Tuning a minibinder against ribosomal protein uL16

The starting design is an 85-residue helical minibinder that lies against strands and loops of large ribosomal subunit protein uL16 from Chlorobaculum tepidum. All structures and binding effects here are computed, not measured.

Target: MLMPKRVQYRKTQRGRMKGNAQRGTAVTFGSFGLKAMEPAWITSRQIEAARIAMNRYMKRDGKIWIRIFPDKPVSKKPAETRMGSGKGSPEFWVAVVKPGRVMFEADGVPREVAVEAFRLAAKKLPIKTKFIVRPDYEG

Starting design: PPNFGLTPEKMKLFQKAAKKLKEKFGLDPSAIKDLLIIIWNGLLGGEVDVDEEEIREEFKDKDPKEVEEIIEFVKKVFKKAKELQ

Modelled complex:
Amino acid sequence: MLMPKRVQYRKTQRGRMKGNAQRGTAVTFGSFGLKAMEPAWITSRQIEAARIAMNRYMKRDGKIWIRIFPDKPVSKKPAETRMGSGKGSPEFWVAVVKPGRVMFEADGVPREVAVEAFRLAAKKLPIKTKFIVRPDYEG
Amino acid sequence: PPNFGLTPEKMKLFQKAAKKLKEKFGLDPSAIKDLLIIIWNGLLGGEVDVDEEEIREEFKDKDPKEVEEIIEFVKKVFKKAKELQ
Repeated sequence: MLMPKRVQYRKTQRGRMKGNAQRGTAVTFGSFGLKAMEPAWITSRQIEAARIAMNRYMKRDGKIWIRIFPDKPVSKKPAETRMGSGKGSPEFWVAVVKPGRVMFEADGVPREVAVEAFRLAAKKLPIKTKFIVRPDYEG
Repeated sequence: PPNFGLTPEKMKLFQKAAKKLKEKFGLDPSAIKDLLIIIWNGLLGGEVDVDEEEIREEFKDKDPKEVEEIIEFVKKVFKKAKELQ
């Protein structure tokens, strides 16, 4: 009987779909948020660049939350590397982002300031984004 | 030199912390990620310690005694991460 050694395969369908679809889609900590509109791997460097851009514009008047974490290691690009020397340490880390995920939040600044800060942050990210506001009726 | 990046030493610490959070407290990957986000935001902001109220709010539906144990563990991880900066 083919009994795969790694039976962990069968738990991927429900847990991943359920958790990813429901978490991190609403502004929770601040008043304003930057939402991903496409799936992507966002590198830790891109996250930091976006944060720096927002901080620079806001001149430390507000507060910024990062809502994603680069917990996925990427060691090599197998299709791009001429020779596959195996995988040692990771070359960089990425956050896996799906459409609807809030990536950053801000508070403590006027809306117009947050819009511009997030516009500058979005230039550091590899995907289309959407500015959102925590409206009471939006729920 | 900036210490805002996730150095290999910090990532190894966070991976060990994630494993311990799962094994000791039974936290799912999403809850563990939320705790790592709290730690990382605190480090980037130059905080003295983690925001305990943020953790209590995140886990407000868990046993408060267990939440305090989680907070204590997270504070240890935060302190170790600061020492690596």

The binder's second helix makes most of the contacts: L36, I37, W40 and N41 cover target residues I66 to P70, while K33 and D34 form salt bridges with target D71 and R23. Below, residues belong to the binder unless marked as the target's.

Q: What do L6K and E58Y do in round 1?

A: They are predicted to diminish binding. Loop residue L6 rests on target P70, while E58 in helix 3 has no steady partner. The variant cannot be placed reliably, but lysine may suit that nonpolar contact poorly.

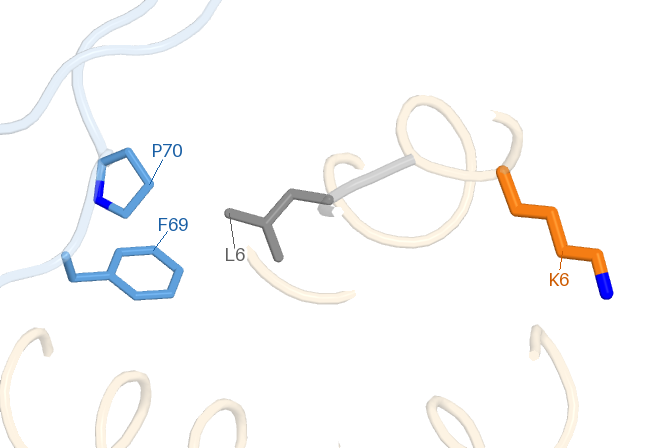
L6K overlaid on the earlier pose near target F69 and P70, with the old side chain gray, the new one orange and target residues blue. Only one of the repeated predictions is pictured each time, with dashes for its possible hydrogen bonds; only those that persist from model to model count as bonds in the text.

Q: How do W40V and L44E fare in round 2?

A: The predicted effect is negative, with no dependable pose. W40 spans target I47, I66, F69 and P70, and L44 meets target R51 and I66. Shrinking one and charging the other probably sacrifices hydrophobic packing.

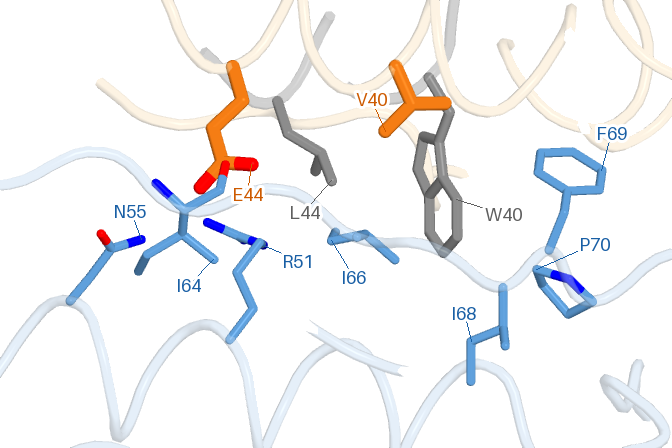
W40V and L44E with target R51, I66, F69 and P70.

Q: What about I37E and E58N in round 3?

A: This variant is predicted to bind far worse, and its placement is uncertain. I37 lies against target R67, I68 and F69, where burying a charge would plausibly be costly, though E58N may contribute.

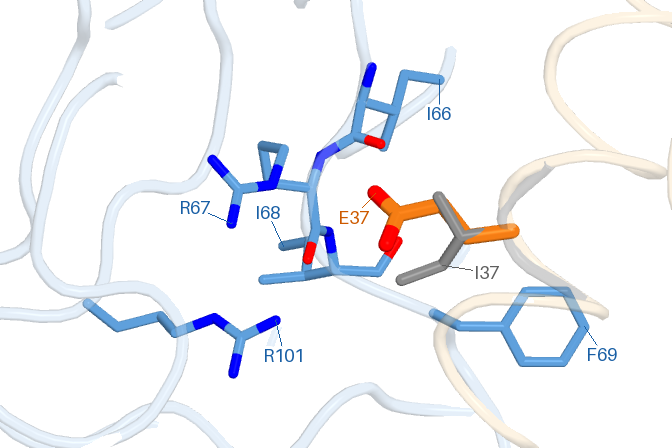
I37E overlaid on the earlier pose beside target R67, I68 and F69.

Q: Round 4 tries F4W and L44S. What follows?

A: The calculation disfavors them and settles on no clear pose. Loop residue F4 only grazes target E48 and R51. Tryptophan may fit awkwardly there, or serine may be too small to replace leucine's packing.

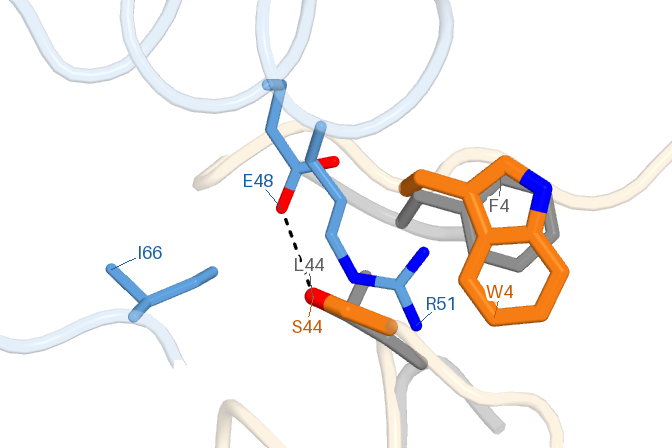
F4W and L44S with target E48, R51 and I66.

Q: What comes of F4L and I37K in round 5?

A: A much weaker binder is expected, with no reliable pose. Both charges have now fared badly at position 37, suggesting a need for nonpolar contact with target I68 and F69, although neither is tested alone.

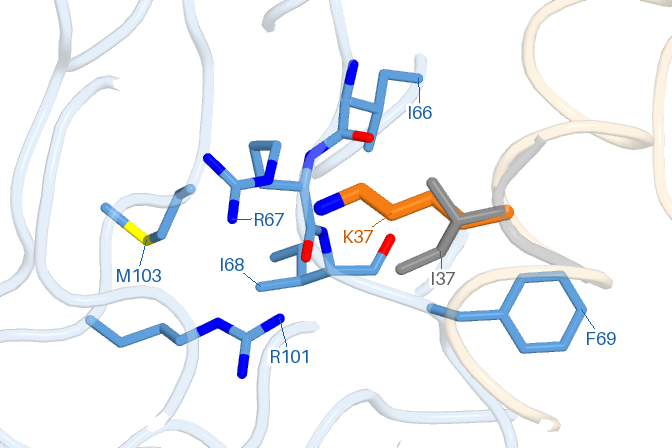
I37K overlaid on the earlier pose near target R67, I68 and F69.

Q: And D34Y with N41G in round 6?

A: The pair is predicted to diminish binding. The new arrangement is uncertain, but tyrosine cannot keep the salt bridge to target R23, and glycine lacks the amide that hydrogen-bonds to the backbone of target I66.

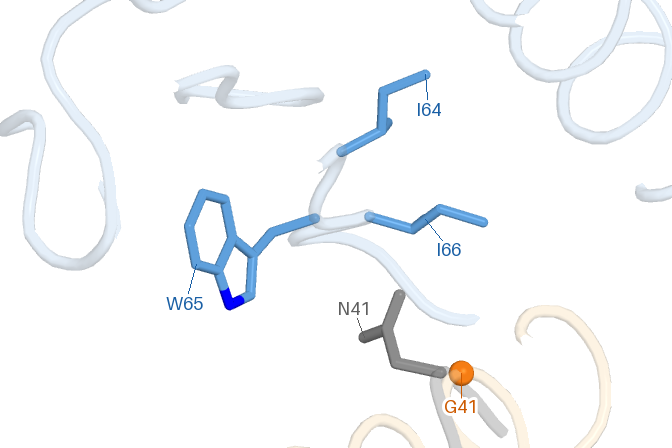
N41G overlaid on the earlier pose beside target W65 and I66.

Q: What do T7S and Q15E bring in round 7?

A: They are predicted to boost binding, and this becomes the running best. Loop position 7 has no steady contact either way, and position 15 in helix 1 loses its packing on target W93. The benefit may be indirect: F4 now nestles against target I47 and I66, and E54 hydrogen-bonds to target W65.

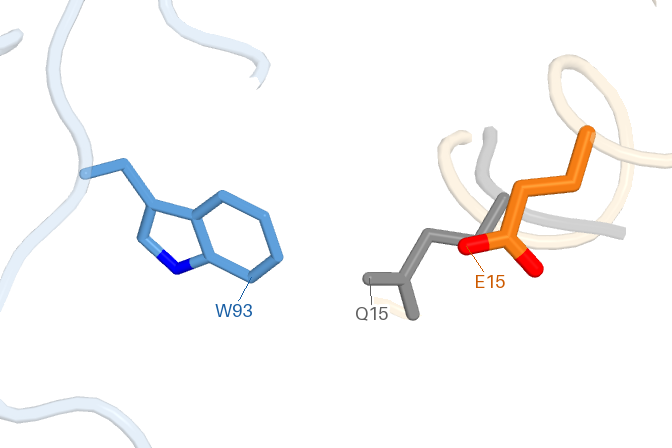
Q15E with target W93.

Q: How does round 8 go, with F14L and N41F?

A: The predicted effect is strongly negative, leaving no trustworthy pose. F14 in helix 1 touches target F69, and N41 fits against target W65 and I66. Losing an aromatic contact could hurt, as could replacing a hydrogen-bonding amide with a bulky ring.

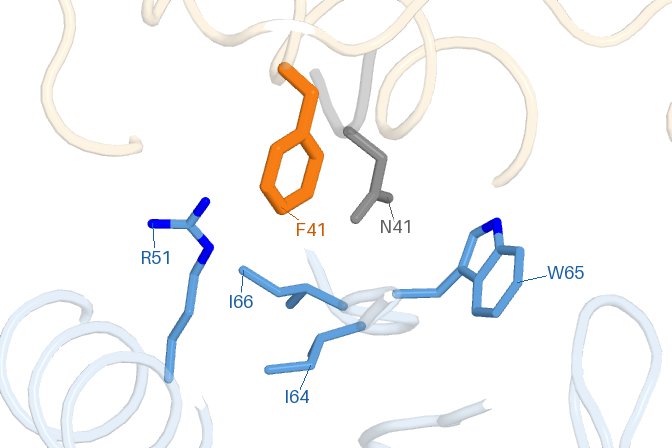
N41F overlaid on the earlier pose near target W65 and I66.

Q: What happens with D34A and L44K in round 9?

A: The calculation strongly disfavors them and cannot place the binder confidently. Alanine gives up salt bridges to target R23 and R101, and lysine may be repelled by target R51, which leucine lies against.

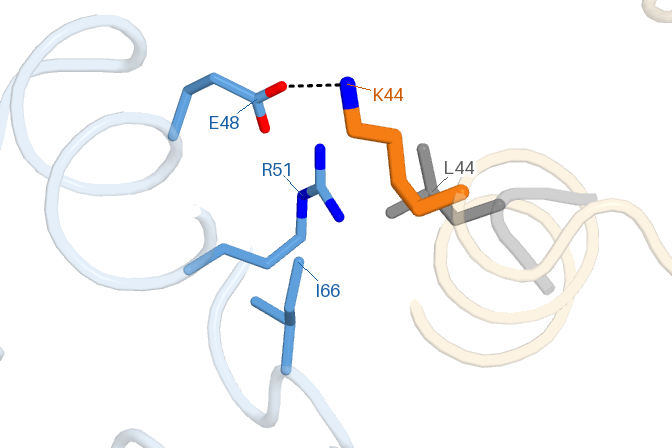
L44K with target E48, R51 and I66.

Q: Round 10 pairs A31E with K33Q. What is the result?

A: It is predicted to bind worse. Position 31 in helix 2 still only brushes target R23. Q33 trades a salt bridge with target D71 for a hydrogen bond and loses packing on target F69, the likelier cost.

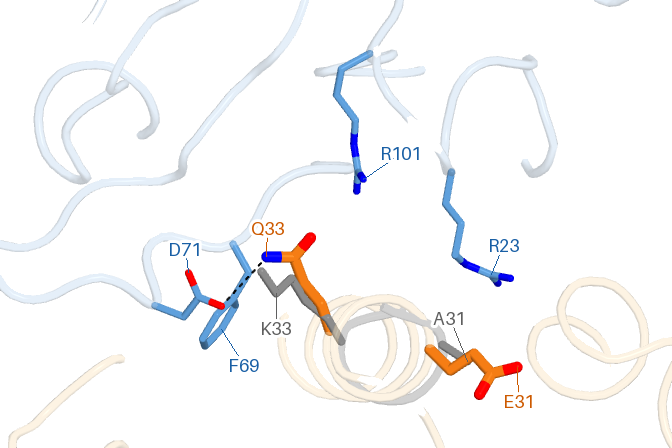
K33Q and A31E with target R23, F69 and D71.

Q: What about E47D and E58F in round 11?

A: They are predicted to diminish binding sharply, and the pose is unresolved. Loop residue E47 hardly reaches target K63, but in the running best E58 forms salt bridges with target R23 and R67. Losing that charge probably matters more.

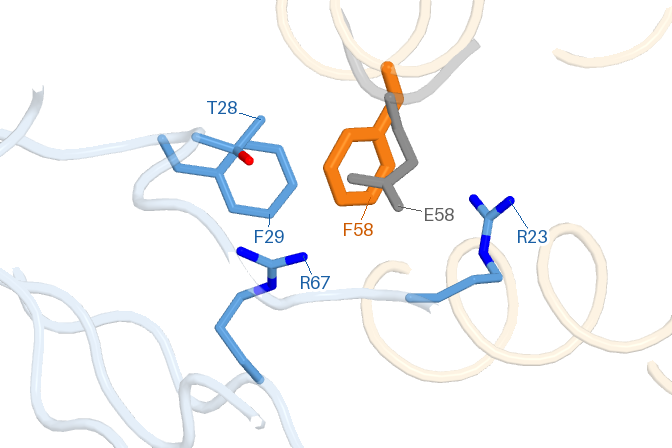
E58F overlaid on the earlier pose near target R23, F29 and R67.

Q: How do A31D and E54V do in round 12?

A: A weaker binder is expected. D31 gains a salt bridge to target R23, and V54 in helix 3 touches target T28 and F29 but loses the hydrogen bond to target W65. F4 and L6 also shed contacts, so the losses seem to outweigh the gains.

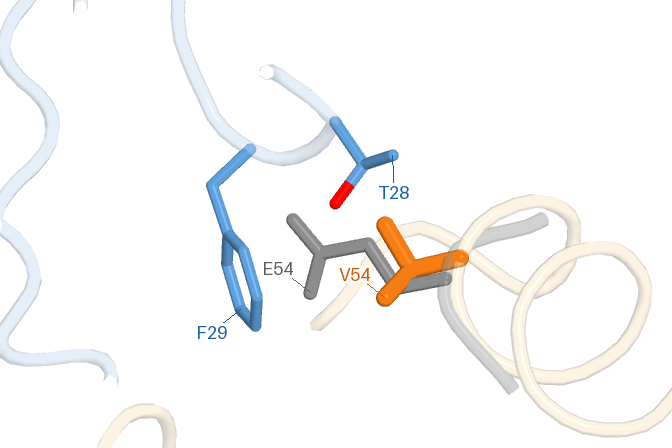
E54V near target T28 and F29, with the old binder overlaid on the new pose.

Q: What do F4Q and S30D do in round 13?

A: The predicted effect is negative. Position 30 in helix 2 stays against target R23, while Q4 exchanges packing on target I47, E48, R51 and I66 for a hydrogen bond to that arginine. This looks a poor trade, and K33, N41 and E54 lose contacts too.

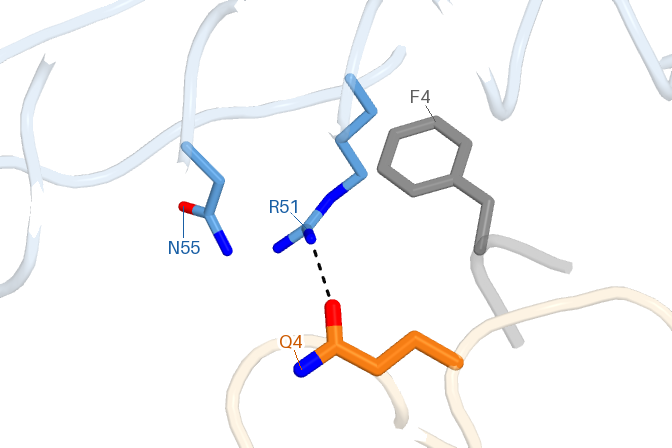
F4Q near target R51 and N55, with the old binder overlaid on the new pose.

Q: And S30E with E54K in round 14?

A: The calculation favors them, and both carry forward. E30 still lies against target R23, where a negative charge should suit. K54 keeps contact with target F29 and hydrogen-bonds to target T28, backbone included, instead of target W65. Either change could be responsible.

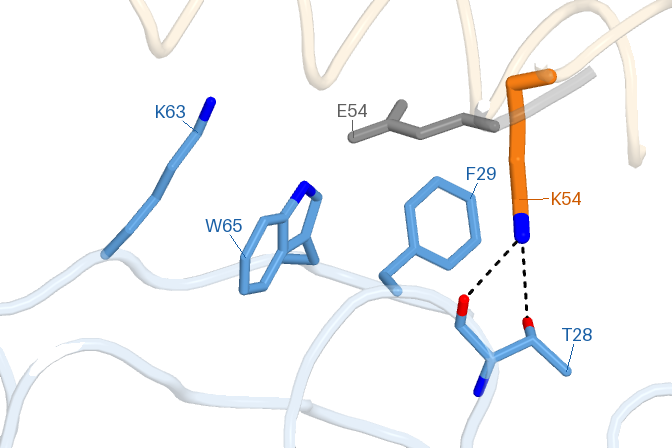
E54K with target T28, F29 and W65.

Q: What comes of D49E and K54E in round 15?

A: The variant is predicted to bind far worse. Loop position 49 has no steady contact before or after. E54 loses the hydrogen bonds to target T28 without regaining one to target W65, and L44 leaves target I66. These losses may explain only part of the drop.

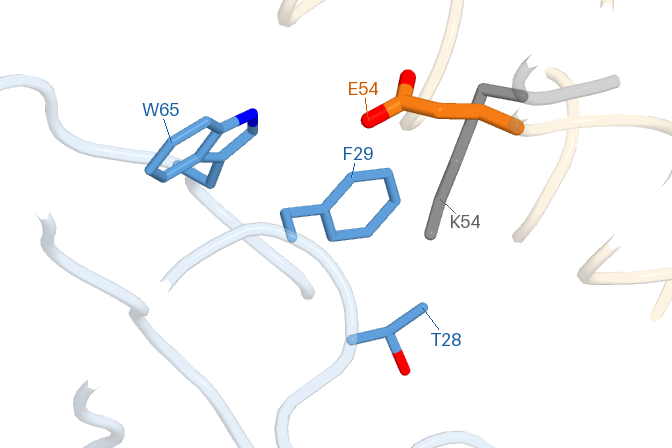
K54E with target T28, F29 and W65.

Q: How do E15L and L36F fare in round 16?

A: A stronger binder is expected, making this the running best. Position 15 still just skims target W93, and position 36 stays against target F69. Ring-to-ring packing may help, but the unchanged partners leave the cause open.

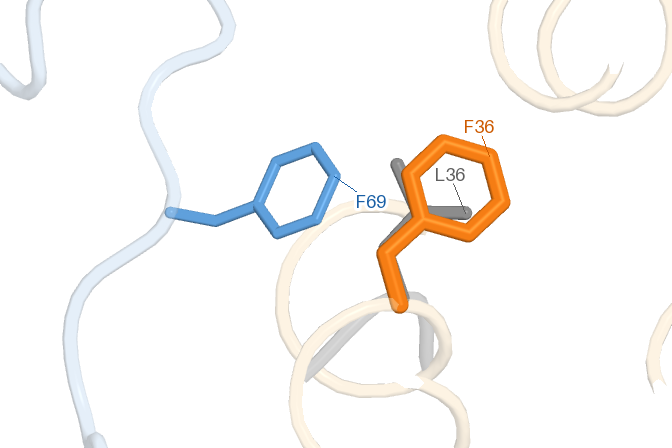
L36F with target F69.

Q: Round 17 tries F4Y and K33Y. What follows?

A: The calculation disfavors them. Y4 leaves target E48 and only grazes target R51. Y33 lies against target I68, F69 and D71 and hydrogen-bonds to the target backbone, but forfeits the salt bridge, which added packing may not repay.

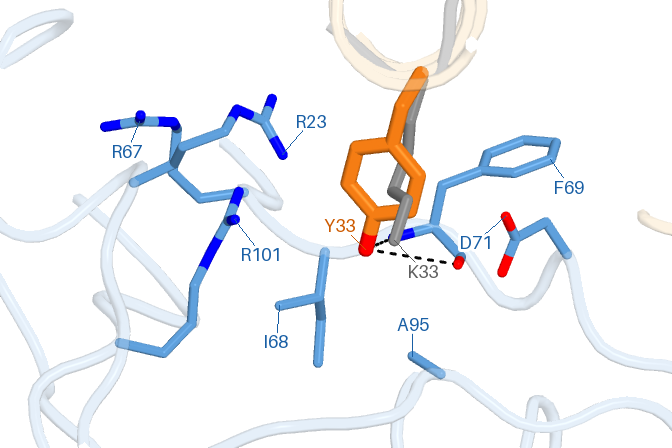
K33Y with target I68, F69 and D71.

Q: What do L15E and K54E bring in round 18?

A: The predicted effect is positive, and both are kept. E15 has no steady contact, and E54 swaps hydrogen bonds to target T28 for one to target W65. M11 shifts from target W93 to target D71, D34 gains a salt bridge with target R101, and E57 reaches target T28. Given round 15, the effect of K54E seems to depend on the accompanying changes.

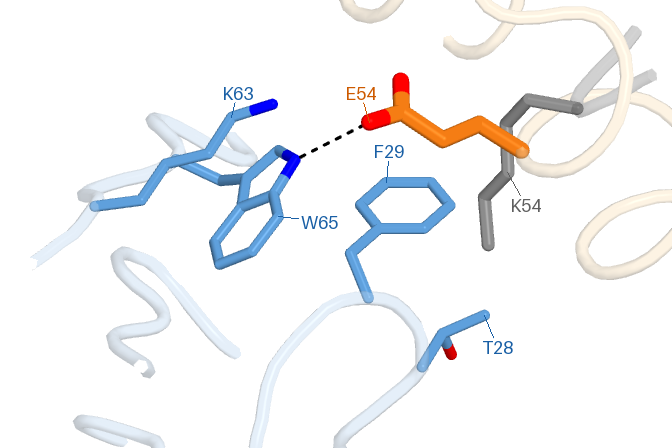
K54E with target T28, F29, K63 and W65.

The round 18 design is the overall best. It differs from the start by T7S, Q15E, S30E and L36F, has a confidently modelled interface, and is predicted to bind far better.

Final design: PPNFGLSPEKMKLFEKAAKKLKEKFGLDPEAIKDLFIIIWNGLLGGEVDVDEEEIREEFKDKDPKEVEEIIEFVKKVFKKAKELQ

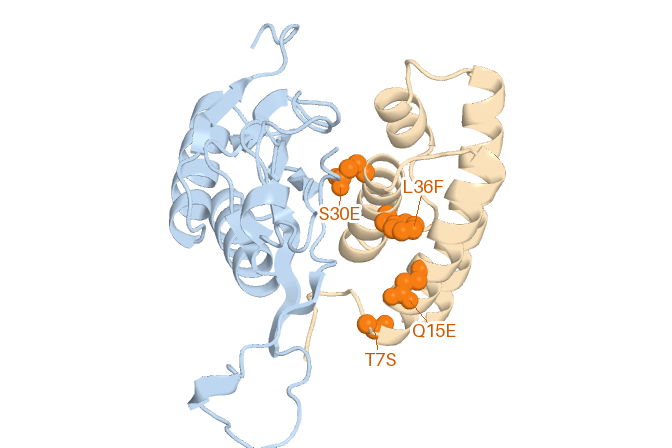
The final complex, with the target pale blue, the binder pale orange and side chains that differ from the start as orange spheres.

Q: What does this target want from a binder?

A: The predictions favor a nonpolar cover over target I66 to P70, especially F69, built from aromatic F4, F14, F36 and W40 and aliphatic L6 and I37. Beside it, they favor an amide at position 41 to hydrogen-bond to the target backbone. Around the rim they favor complementary charges: K33 for target D71, and D34 and E58 for the cluster of target R23, R67 and R101. Position 54 accepts a long, hydrogen-bonding glutamate or lysine, depending on context.

Since the changes come in pairs, lessons about single positions are inferences. With that caution, the predictions favor avoiding charge at 37, polar replacements for L44, smaller side chains at 14 and 40, substitutes for F4 or N41, and changes that remove the salt bridges at 33, 34 and 58.